# Mutating an antibody Fv against a PbsX family regulator

The target was a PbsX family transcriptional regulator from Bacteroidales, or possibly one domain of it. Its site combined a strand surface rich in aromatic side chains with neighboring polar loops.

Target sequence: MNERINEKIKFSVTRWDETAIEEEREQFPVKKAHVEYELTGNLKGKAYVEYLLDYVNENRNDGHLSTANVLGFLVFEGEYKGEKCSFVASEQGLFDKGQLECPGKIIRGTGYFTDKKGQYSYAFEEEESYILLELN

Starting Fv: VH: QVQLVQSGAEVKKTGSSVKVSCKASGYSFDEFWIHWVRQAPGQALEWMGHFDLQDDDEKYNDKFKGRVTLTVDRSMSTAYMELSSLRSEDTAMYYCKTIDEYVYYWGQGTMVTVSS VL: DIVMTQSPDSLAVSLGERATINCKSSQSLNLIPLKGNVGTWYQQKPGQPPKLLIYWIDKRESGVPDRFSGSGSGTDFTLTISSLQAEDVAVYYCQNQYKGKVTFGQGTKVEIK

Predicted starting complex, target first:
């Protein structure tokens, strides 16, 4: 009845706004980030992510060399195969020197995603960033 | 107030070496990398390398084929760039710079003129 | 190694008009979820060190006028001057940092038409 669909969606980061949650705390200075992605392909549009970041190792000289535990919500707004839709997903994982293991689970949505279950993961291949989307 | 103050202009002959200093003040010298960038007259900016003061490690632009040596003197809060086997095309303005997550600073530049 | 290519090499724009400078990297530099030192733009006037305008794609440095803005994603980054002023005559450079290495574009000279 329901068909499993796998999509490989290219994306790029268009905004990263990071601030400290607690200005004075020396131990475990958890930060928050507002992040925006632009997605191209069958899932086309913008994603807005609110992350909490627990830096295990923060490299202020080159952020790509940092290590952080990641927790957040992603909101997508755009089109799936030309049809307007949106969804919210939850993410929890680890960023480690340019590698993100942070699976996402689609919680609820509109349009195509009104009744769809799904999950996704991040992949980085040939210096490109992808969301590997699995729809049920 | 953060400052990066470089040594004065130099006139050198081909085949010799030059060592440019960059004295830092107004921030924690040991926390941040020092980058070196040069610019030949009328040309683009060119990255030469950096010294990682946190890990005591350096990275270089392969273009220079080991002619560049980056060092630091932590007691003097000073970074050094030495360029050996100078050629006339090494005539350029040489800058040090740092990158803070929210603020970065450039030295005033050191003109190095190489003549035969 | 990453190559940064700016376009155009030079640009003449009438006072008050929009100037647009593009910068393309040879590979994508936007990695998630952490801040990368990407999408940096400098202004340089003769005899001066470069001056930071934009960092992290679209963040304007303190004291930089509102007419300067940045945008971009993936391999393509743009600097826009919404209403060119006489003091904006300069050479503009894009910069990206990736895995500790820094790469500059070749520069774009902006002049008053």
């Amino acid at each position: 009845m329901n068909e499993r669909i796998n999509e490989k969606i290219k994306f790029s980061v268009t905004r990263w706004d990071e601030t400290a949650i607690e200005e004075e705390r020396e131990q475990f200075p958890v930060k928050k980030a507002h992040v925006e992605y632009e997605l191209t392909g069958n899932l086309k549009g913008k994603a807005y992510v609110e992350y909490l970041l627990d830096y295990v190792n923060e490299n202020r000289n080159d952020g790509h060399l940092s290590t952080a535990n990641v927790l957040g919500f992603l909101v997508f707004e755009g089109e799936y195969k030309g049809e307007k839709c949106s969804f919210v997903a939850s993410e929890q994982g680890l960023f480690d020197k340019g590698q993100l293991e942070c699976p996402g689970k689609i919680i609820r949505g509109t349009g195509y995603f009104t009744d769809k279950k799904g999950q996704y993961s991040y992949a980085f291949e040939e210096e490109e960033s992808y969301i590997l989307l699995e729809l049920n | 107030q953060v400052q990066l103050v470089q040594s004065g202009a130099e006139v050198k002959k081909t085949g010799s070496s030059v060592k440019v200093s960059c004295k830092a003040s107004g921030y924690s010298f040991d926390e941040f990398w020092i980058h070196w960038v040069r610019q030949a007259p009328g040309q683009a900016l060119e990255w030469m390398g950096h010294f990682d003061l946190q890990d005591d490690d350096e990275k270089y632009n392969d273009k220079f084929k080991g002619r560049v040596t980056l060092t630091v003197d932590r007691s003097m809060s000073t970074a050094y760039m030495e360029l050996s086997s100078l050629r006339s095309e090494d005539t350029a303005m040489y800058y040090c710079k740092t990158i803070d997550e929210y603020v970065y600073y450039w030295g005033q530049g050191t003109m190095v003129t190489v003549s035969s | 190694d990453i190559v940064m290519t700016q376009s155009p090499d030079s640009l003449a724009v009438s006072l008050g008009e929009r100037a647009t400078i593009n910068c393309k990297s040879s590979q994508s530099l936007n990695l998630i979820p952490l801040k990368g030192n990407v999408g940096t733009w400098y202004q340089q006037k003769p005899g001066q060190p470069p001056k930071l305008l934009i960092y992290w794609i679209d963040k304007r440095e303190s004291g930089v006028p509102d007419r300067f803005s940045g945008s971009g994603s993936g391999t393509d980054f743009t600097l826009t001057i919404s209403s060119l002023q006489a003091e904006d005559v300069a050479v503009y450079y894009c910069q990206n940092q990736y895995k500790g290495k820094v790469t500059f574009g070749q520069g774009t000279k902006v002049e008053i038409k």

All structures, and all gains, losses and ties in binding, were computed rather than measured. Numbering is sequential along each chain. Binder residues are marked heavy or light, and unmarked residues belong to the target. Each step was compared with the working design, the best up to that point.

## Light S28Y, K35T and K59W

In CDR-L1, light S28 formed a backbone hydrogen bond with E127, and light K35 lay against W16 and E18. Light K59, in CDR-L2, paired with D17. The three mutations were predicted to weaken binding sharply and were discarded. No reliable pose emerged, though removing two lysines beside acidic residues may have contributed.

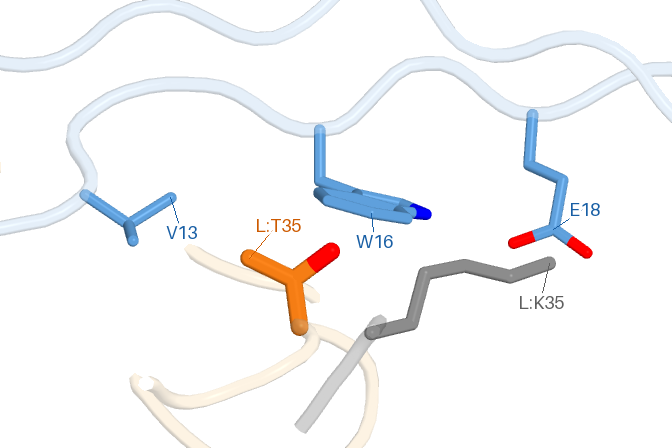
Light K35T near V13, W16 and E18, with the old side chain gray, the new one orange and target residues blue. The close-ups each come from a single predicted structure, whose polar contacts are dashed; the text follows the consensus of the predictions, so the two can differ.

## Heavy E101D and light L31R

Heavy E101, in CDR-H3, formed salt bridges with K31 and R60 but sat near the like charges of E18 and E58. Light L31 touched F124. Predicted binding stayed about level, and the starting design was retained. The shorter heavy D101 kept the R60 bridge, while light R31 found no stable partner.

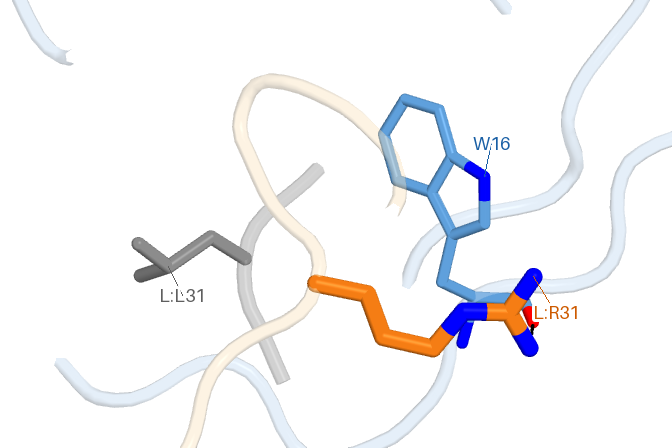
Light L31R near W16.

## Heavy D100W, light P33F and light L34H

Heavy D100 formed a salt bridge with R60. Light P33 touched W16 and L100, and light L34 touched W16, L53, Y55 and F95. Calculations indicated that the mutations favored complex formation, and all were carried forward.

Light F33 took over the hydrophobic patch, contacting W16, L53, Y55, A68 and F95, while light H34 lay against H64. Heavy W100 made no lasting contact. An aromatic ring among these nonpolar side chains plausibly helped, although its effect was not isolated.

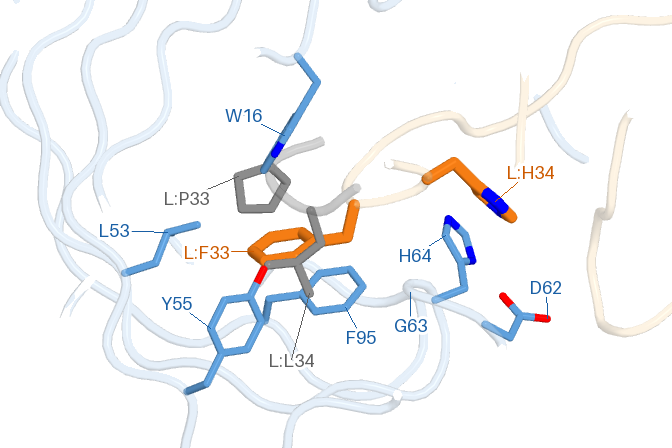
Light P33F and L34H among W16, L53, Y55, H64 and F95.

## Light I32W and K99L

Light I32 packed against F11, V13, W16, Y37, F95 and F124, and light K99, in CDR-L3, paired with E127. The modelled interaction was essentially unaffected, so neither mutation was kept. Light W32 reached Y51 and V70 and hydrogen-bonded to Y37 and Y51, while light L99 touched H64 and L65. These gains may have been offset by losing the F11 contact and the salt bridge.

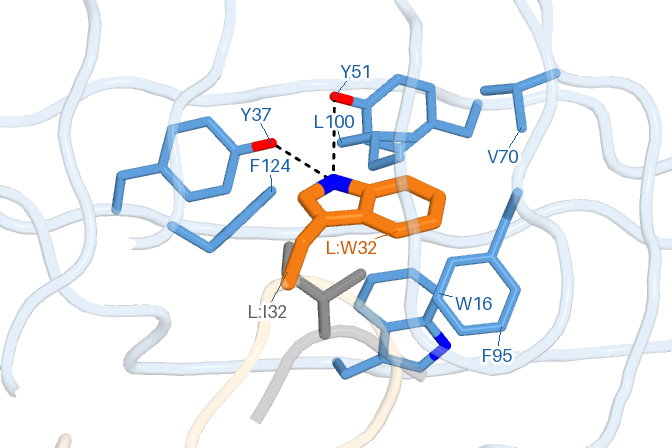
Light I32W among W16, Y37, Y51, F95 and F124.

## Light Y98G and G100A

In CDR-L3, light Y98 packed against and hydrogen-bonded to E127, and the backbone of light G100 bonded to D62. There was reason to expect much weaker binding from this pair, which was dropped. The variant had no dependable pose. Removing the tyrosine or restricting the glycine backbone could each have unsettled the loop.

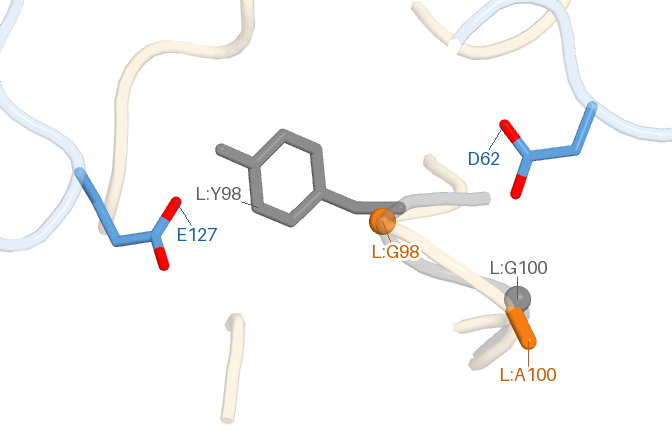
Light Y98G and G100A near D62 and E127.

## Light S28Y, N30G and I32T

Light S28 hydrogen-bonded to E128, light N30 contacted H64 and F124, and light I32 occupied its largely aromatic pocket. In the variant, the predicted interaction was weakened, and the working design stood. The pose shifted, light Y28 touched V13, and neither light G30 nor light T32 held a contact. Threonine was probably too small and polar for the pocket, though the other mutations may have shared the cost.

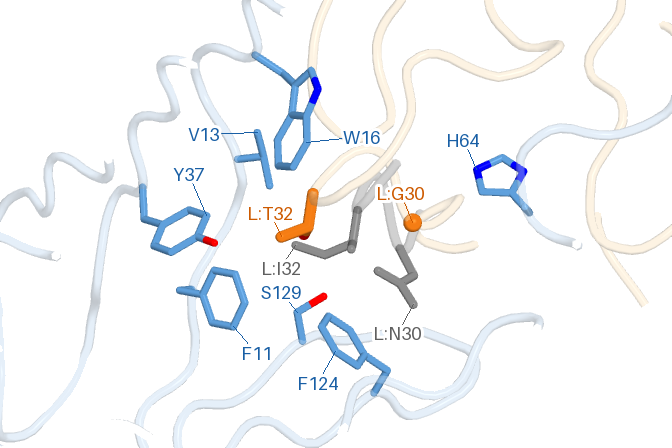
Light I32T and N30G near F11, W16, Y37, H64 and F124.

## Heavy I99V and light F33V

Heavy I99 rested on N61, and light F33 covered the patch spanning W16, Y55 and F95. The mutations weakened predicted binding and were rejected. Heavy V99 only grazed R60 and N61, and light V33 retained just F95. Valine, like the original proline, seemed too small to cover the patch.

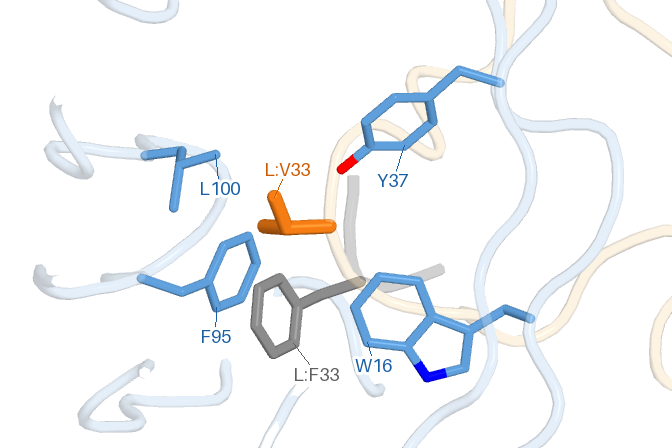
Light F33V near W16, Y37, F95 and L100.

## Light K35P and N37Q

Light K35 packed on W16, formed salt bridges with E18 and E58, and hydrogen-bonded to Y55. Light N37 bonded to the N61 backbone. Computed binding rose, and this variant became the working design.

The pose shifted, with light P35 against V13 and W16 and light Q37 against D62. Light I32 left V13 and W16 for Y122 and A123, and light F33 reached Y51. Proline may have stiffened CDR-L1 in a shape that repaid the lost salt bridges, but the glutamine could also have contributed.

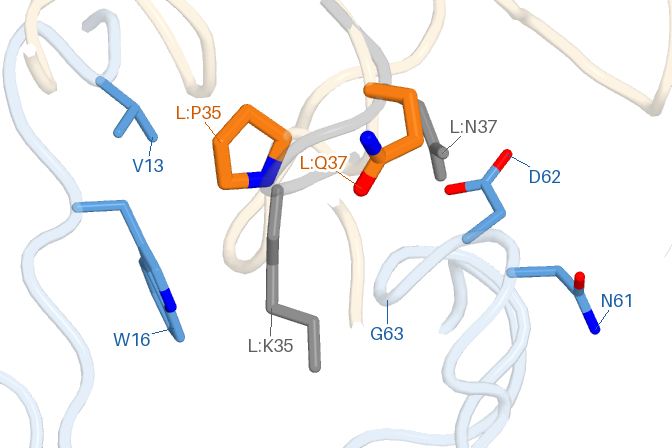
Light K35P and N37Q near V13, W16, N61 and D62.

## Heavy F32L and E101D

Heavy F32, in CDR-H1, packed on R60, and heavy E101 formed a salt bridge with the same arginine. The calculations indicated that this pair favored the complex, and both mutations were adopted.

Heavy L32 only brushed N61, heavy D101 preserved the bridge, and heavy W100 now packed on R60. Light S28 and light N30 gained hydrogen bonds to E128. The smaller residues may have made room for the tryptophan, which was absent when heavy E101D appeared in an earlier, neutral pair.

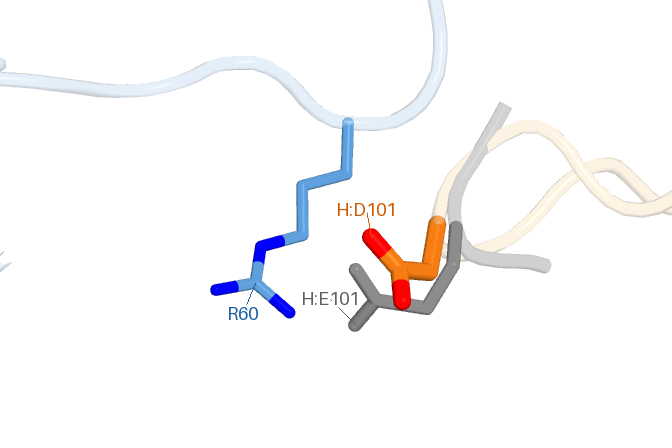
Heavy E101D beside R60.

## Light L31H and H34P

Light L31 touched H64. Light H34 packed against W16, G63, H64 and F95, and its backbone bonded to H64. The predicted interaction suffered badly, and the pair was discarded. Light H31 still touched H64, but light P34 kept only W16, and the bonds to E128 disappeared. Proline lacks both an amide hydrogen and an aromatic ring, which may explain the lost hold on the H64 loop.

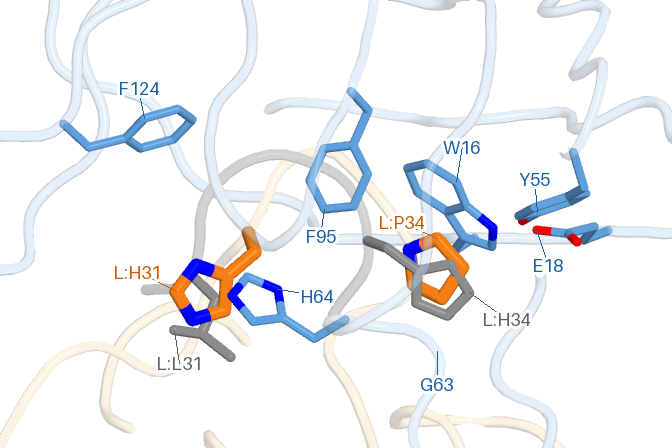
Light H34P and L31H near W16, G63, H64 and F95.

## Light L31R, I32W and K99L

Light L31 rested on H64, and light K99 paired with E127. Light I32 now packed on F11, L100, F124 and S129, with backbone bonds to H64 and S129. Binding was expected to be far weaker, so the working design remained.

The pose moved, light R31 scarcely reached V13, and light W32 and light L99 repeated their earlier contacts. Light N30 lost F11 and S12. Each mutation had previously belonged to a neutral pair, suggesting that the rearranged CDR-L1 had become less tolerant.

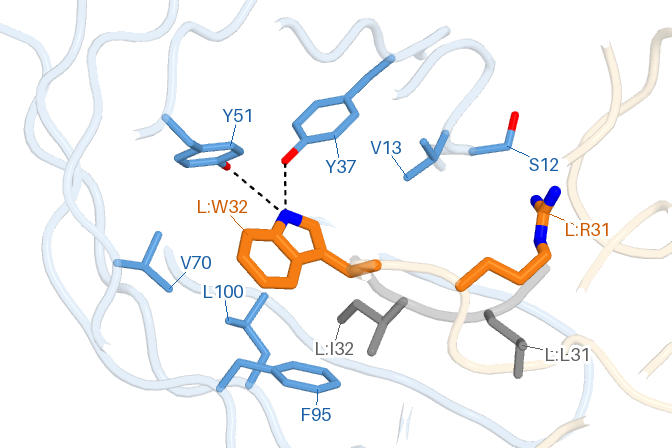
Light I32W and L31R near V13, Y37, Y51, F95 and L100.

## Heavy D30N and light I32W

Heavy D30 had no steady partner, whereas light I32 anchored CDR-L1 near F11 and F124. The modelled interaction was greatly weakened, and neither mutation was kept. Heavy N30 also made no contact. Light W32 packed on F11, F95, L100 and F124 but lacked the backbone bonds to H64 and S129, making it the likelier cause.

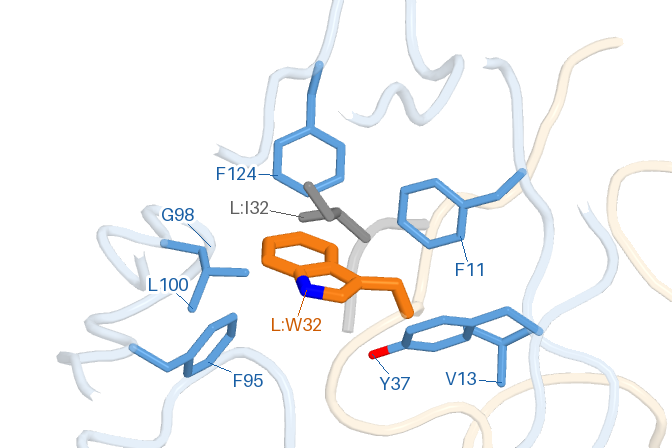
Light I32W among F11, F95, L100 and F124.

## Heavy E31D and light I32W

The backbone of heavy E31 bonded to N61, and light I32 sat in its pocket, bonded to H64 and S129. These mutations were predicted to weaken binding markedly and were dropped. Heavy D31 kept its bond. Light W32 reached Y37 and Y51, but the isoleucine's backbone bonds and the loop's bonds to E128 were lost. The bulkier ring apparently came at the expense of the surrounding hydrogen bonds.

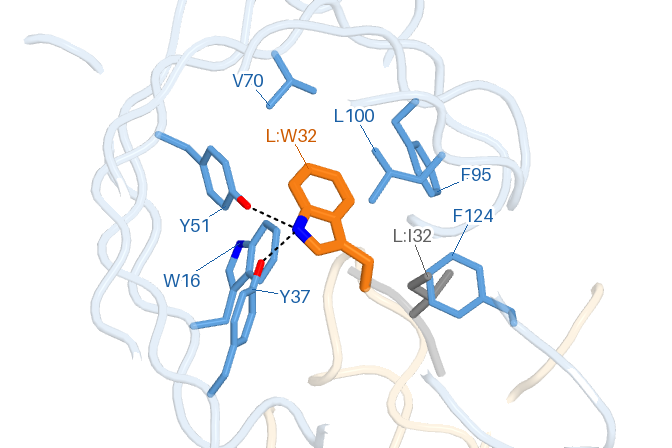
Light I32W among W16, Y37, Y51, V70 and F124.

## Light P35R and Y98I

Light P35 lay on W16, and light Y98 engaged E127. Predicted binding dropped steeply, leaving the working design in place. Light R35 still touched W16, but light I98 had no stable contact, the pose shifted, and light N30 lost its bonds to E128 and S129. Losing either the proline's rigidity or the tyrosine's hydroxyl could have been responsible.

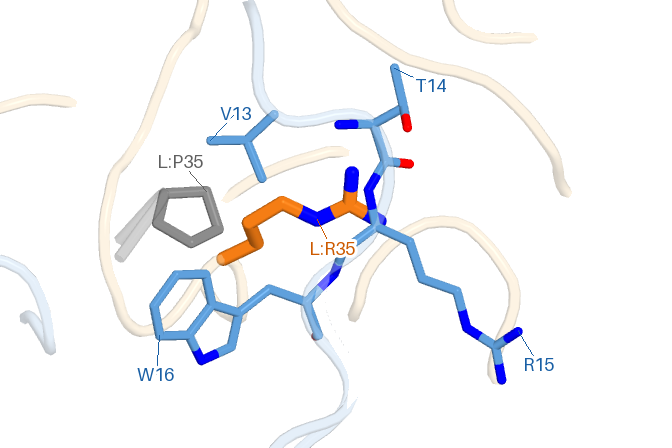
Light P35R near V13, T14, R15 and W16.

## Heavy L32V and light H34N

Heavy L32 made only glancing contact with N61, while light H34 sat between W16, F95 and the H64 loop. Calculations indicated that the pair strongly disfavored complex formation, and it was rejected. Heavy V32 behaved much like the leucine, but light N34 retained only G63, and the bonds to E128 vanished. Asparagine probably could not replace the histidine ring's packing.

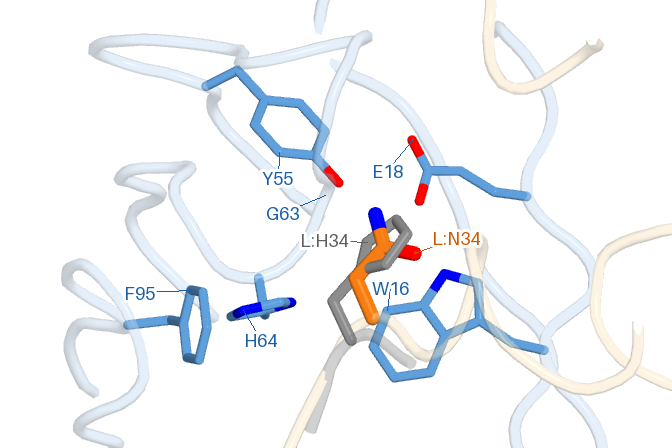
Light H34N near W16, G63, H64 and F95.

## The final design and what the predictions favored

The best design combined heavy F32L, D100W and E101D with light P33F, L34H, K35P and N37Q. Its predicted binding was far better than that of the starting Fv, and its interface was modelled with confidence.

Final Fv: VH: QVQLVQSGAEVKKTGSSVKVSCKASGYSFDELWIHWVRQAPGQALEWMGHFDLQDDDEKYNDKFKGRVTLTVDRSMSTAYMELSSLRSEDTAMYYCKTIWDYVYYWGQGTMVTVSS VL: DIVMTQSPDSLAVSLGERATINCKSSQSLNLIFHPGQVGTWYQQKPGQPPKLLIYWIDKRESGVPDRFSGSGSGTDFTLTISSLQAEDVAVYYCQNQYKGKVTFGQGTKVEIK

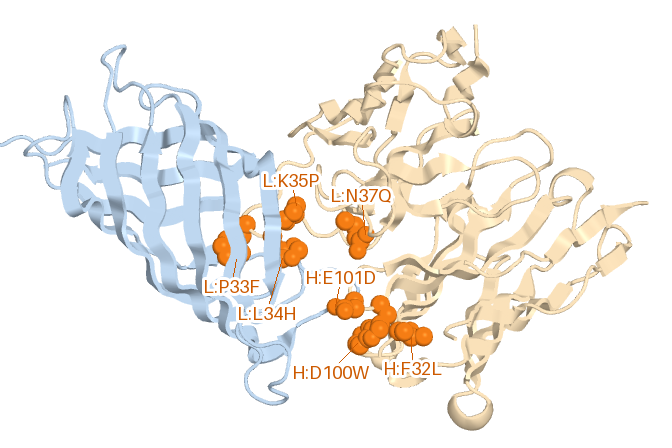
The final complex, with the target pale blue, the binder pale orange and side chains differing from the start as orange spheres.

The predictions favored a closely fitted CDR-L1: isoleucine at light 32 against F11, L100 and F124, phenylalanine at light 33 over W16, Y51, L53 and F95, histidine at light 34 beside H64, and proline at light 35 on W16. Small polar residues at light 28 and 30 supplied hydrogen bonds to E128.

Around this core, the favored design held R60 with tryptophan at heavy 100 and aspartate at heavy 101, and N61 with heavy W33. Light Y98 and light K99 engaged E127, and light K59 paired with D17.

Since mutations came in groups, individual preferences remained inferences. The predictions argued against shrinking light 32 or 33, replacing light H34 with proline or asparagine, and removing light Y98. They also disfavored tryptophan at light 32 in the rearranged loop, where its bulk appeared to cost hydrogen bonds that held CDR-L1 in place.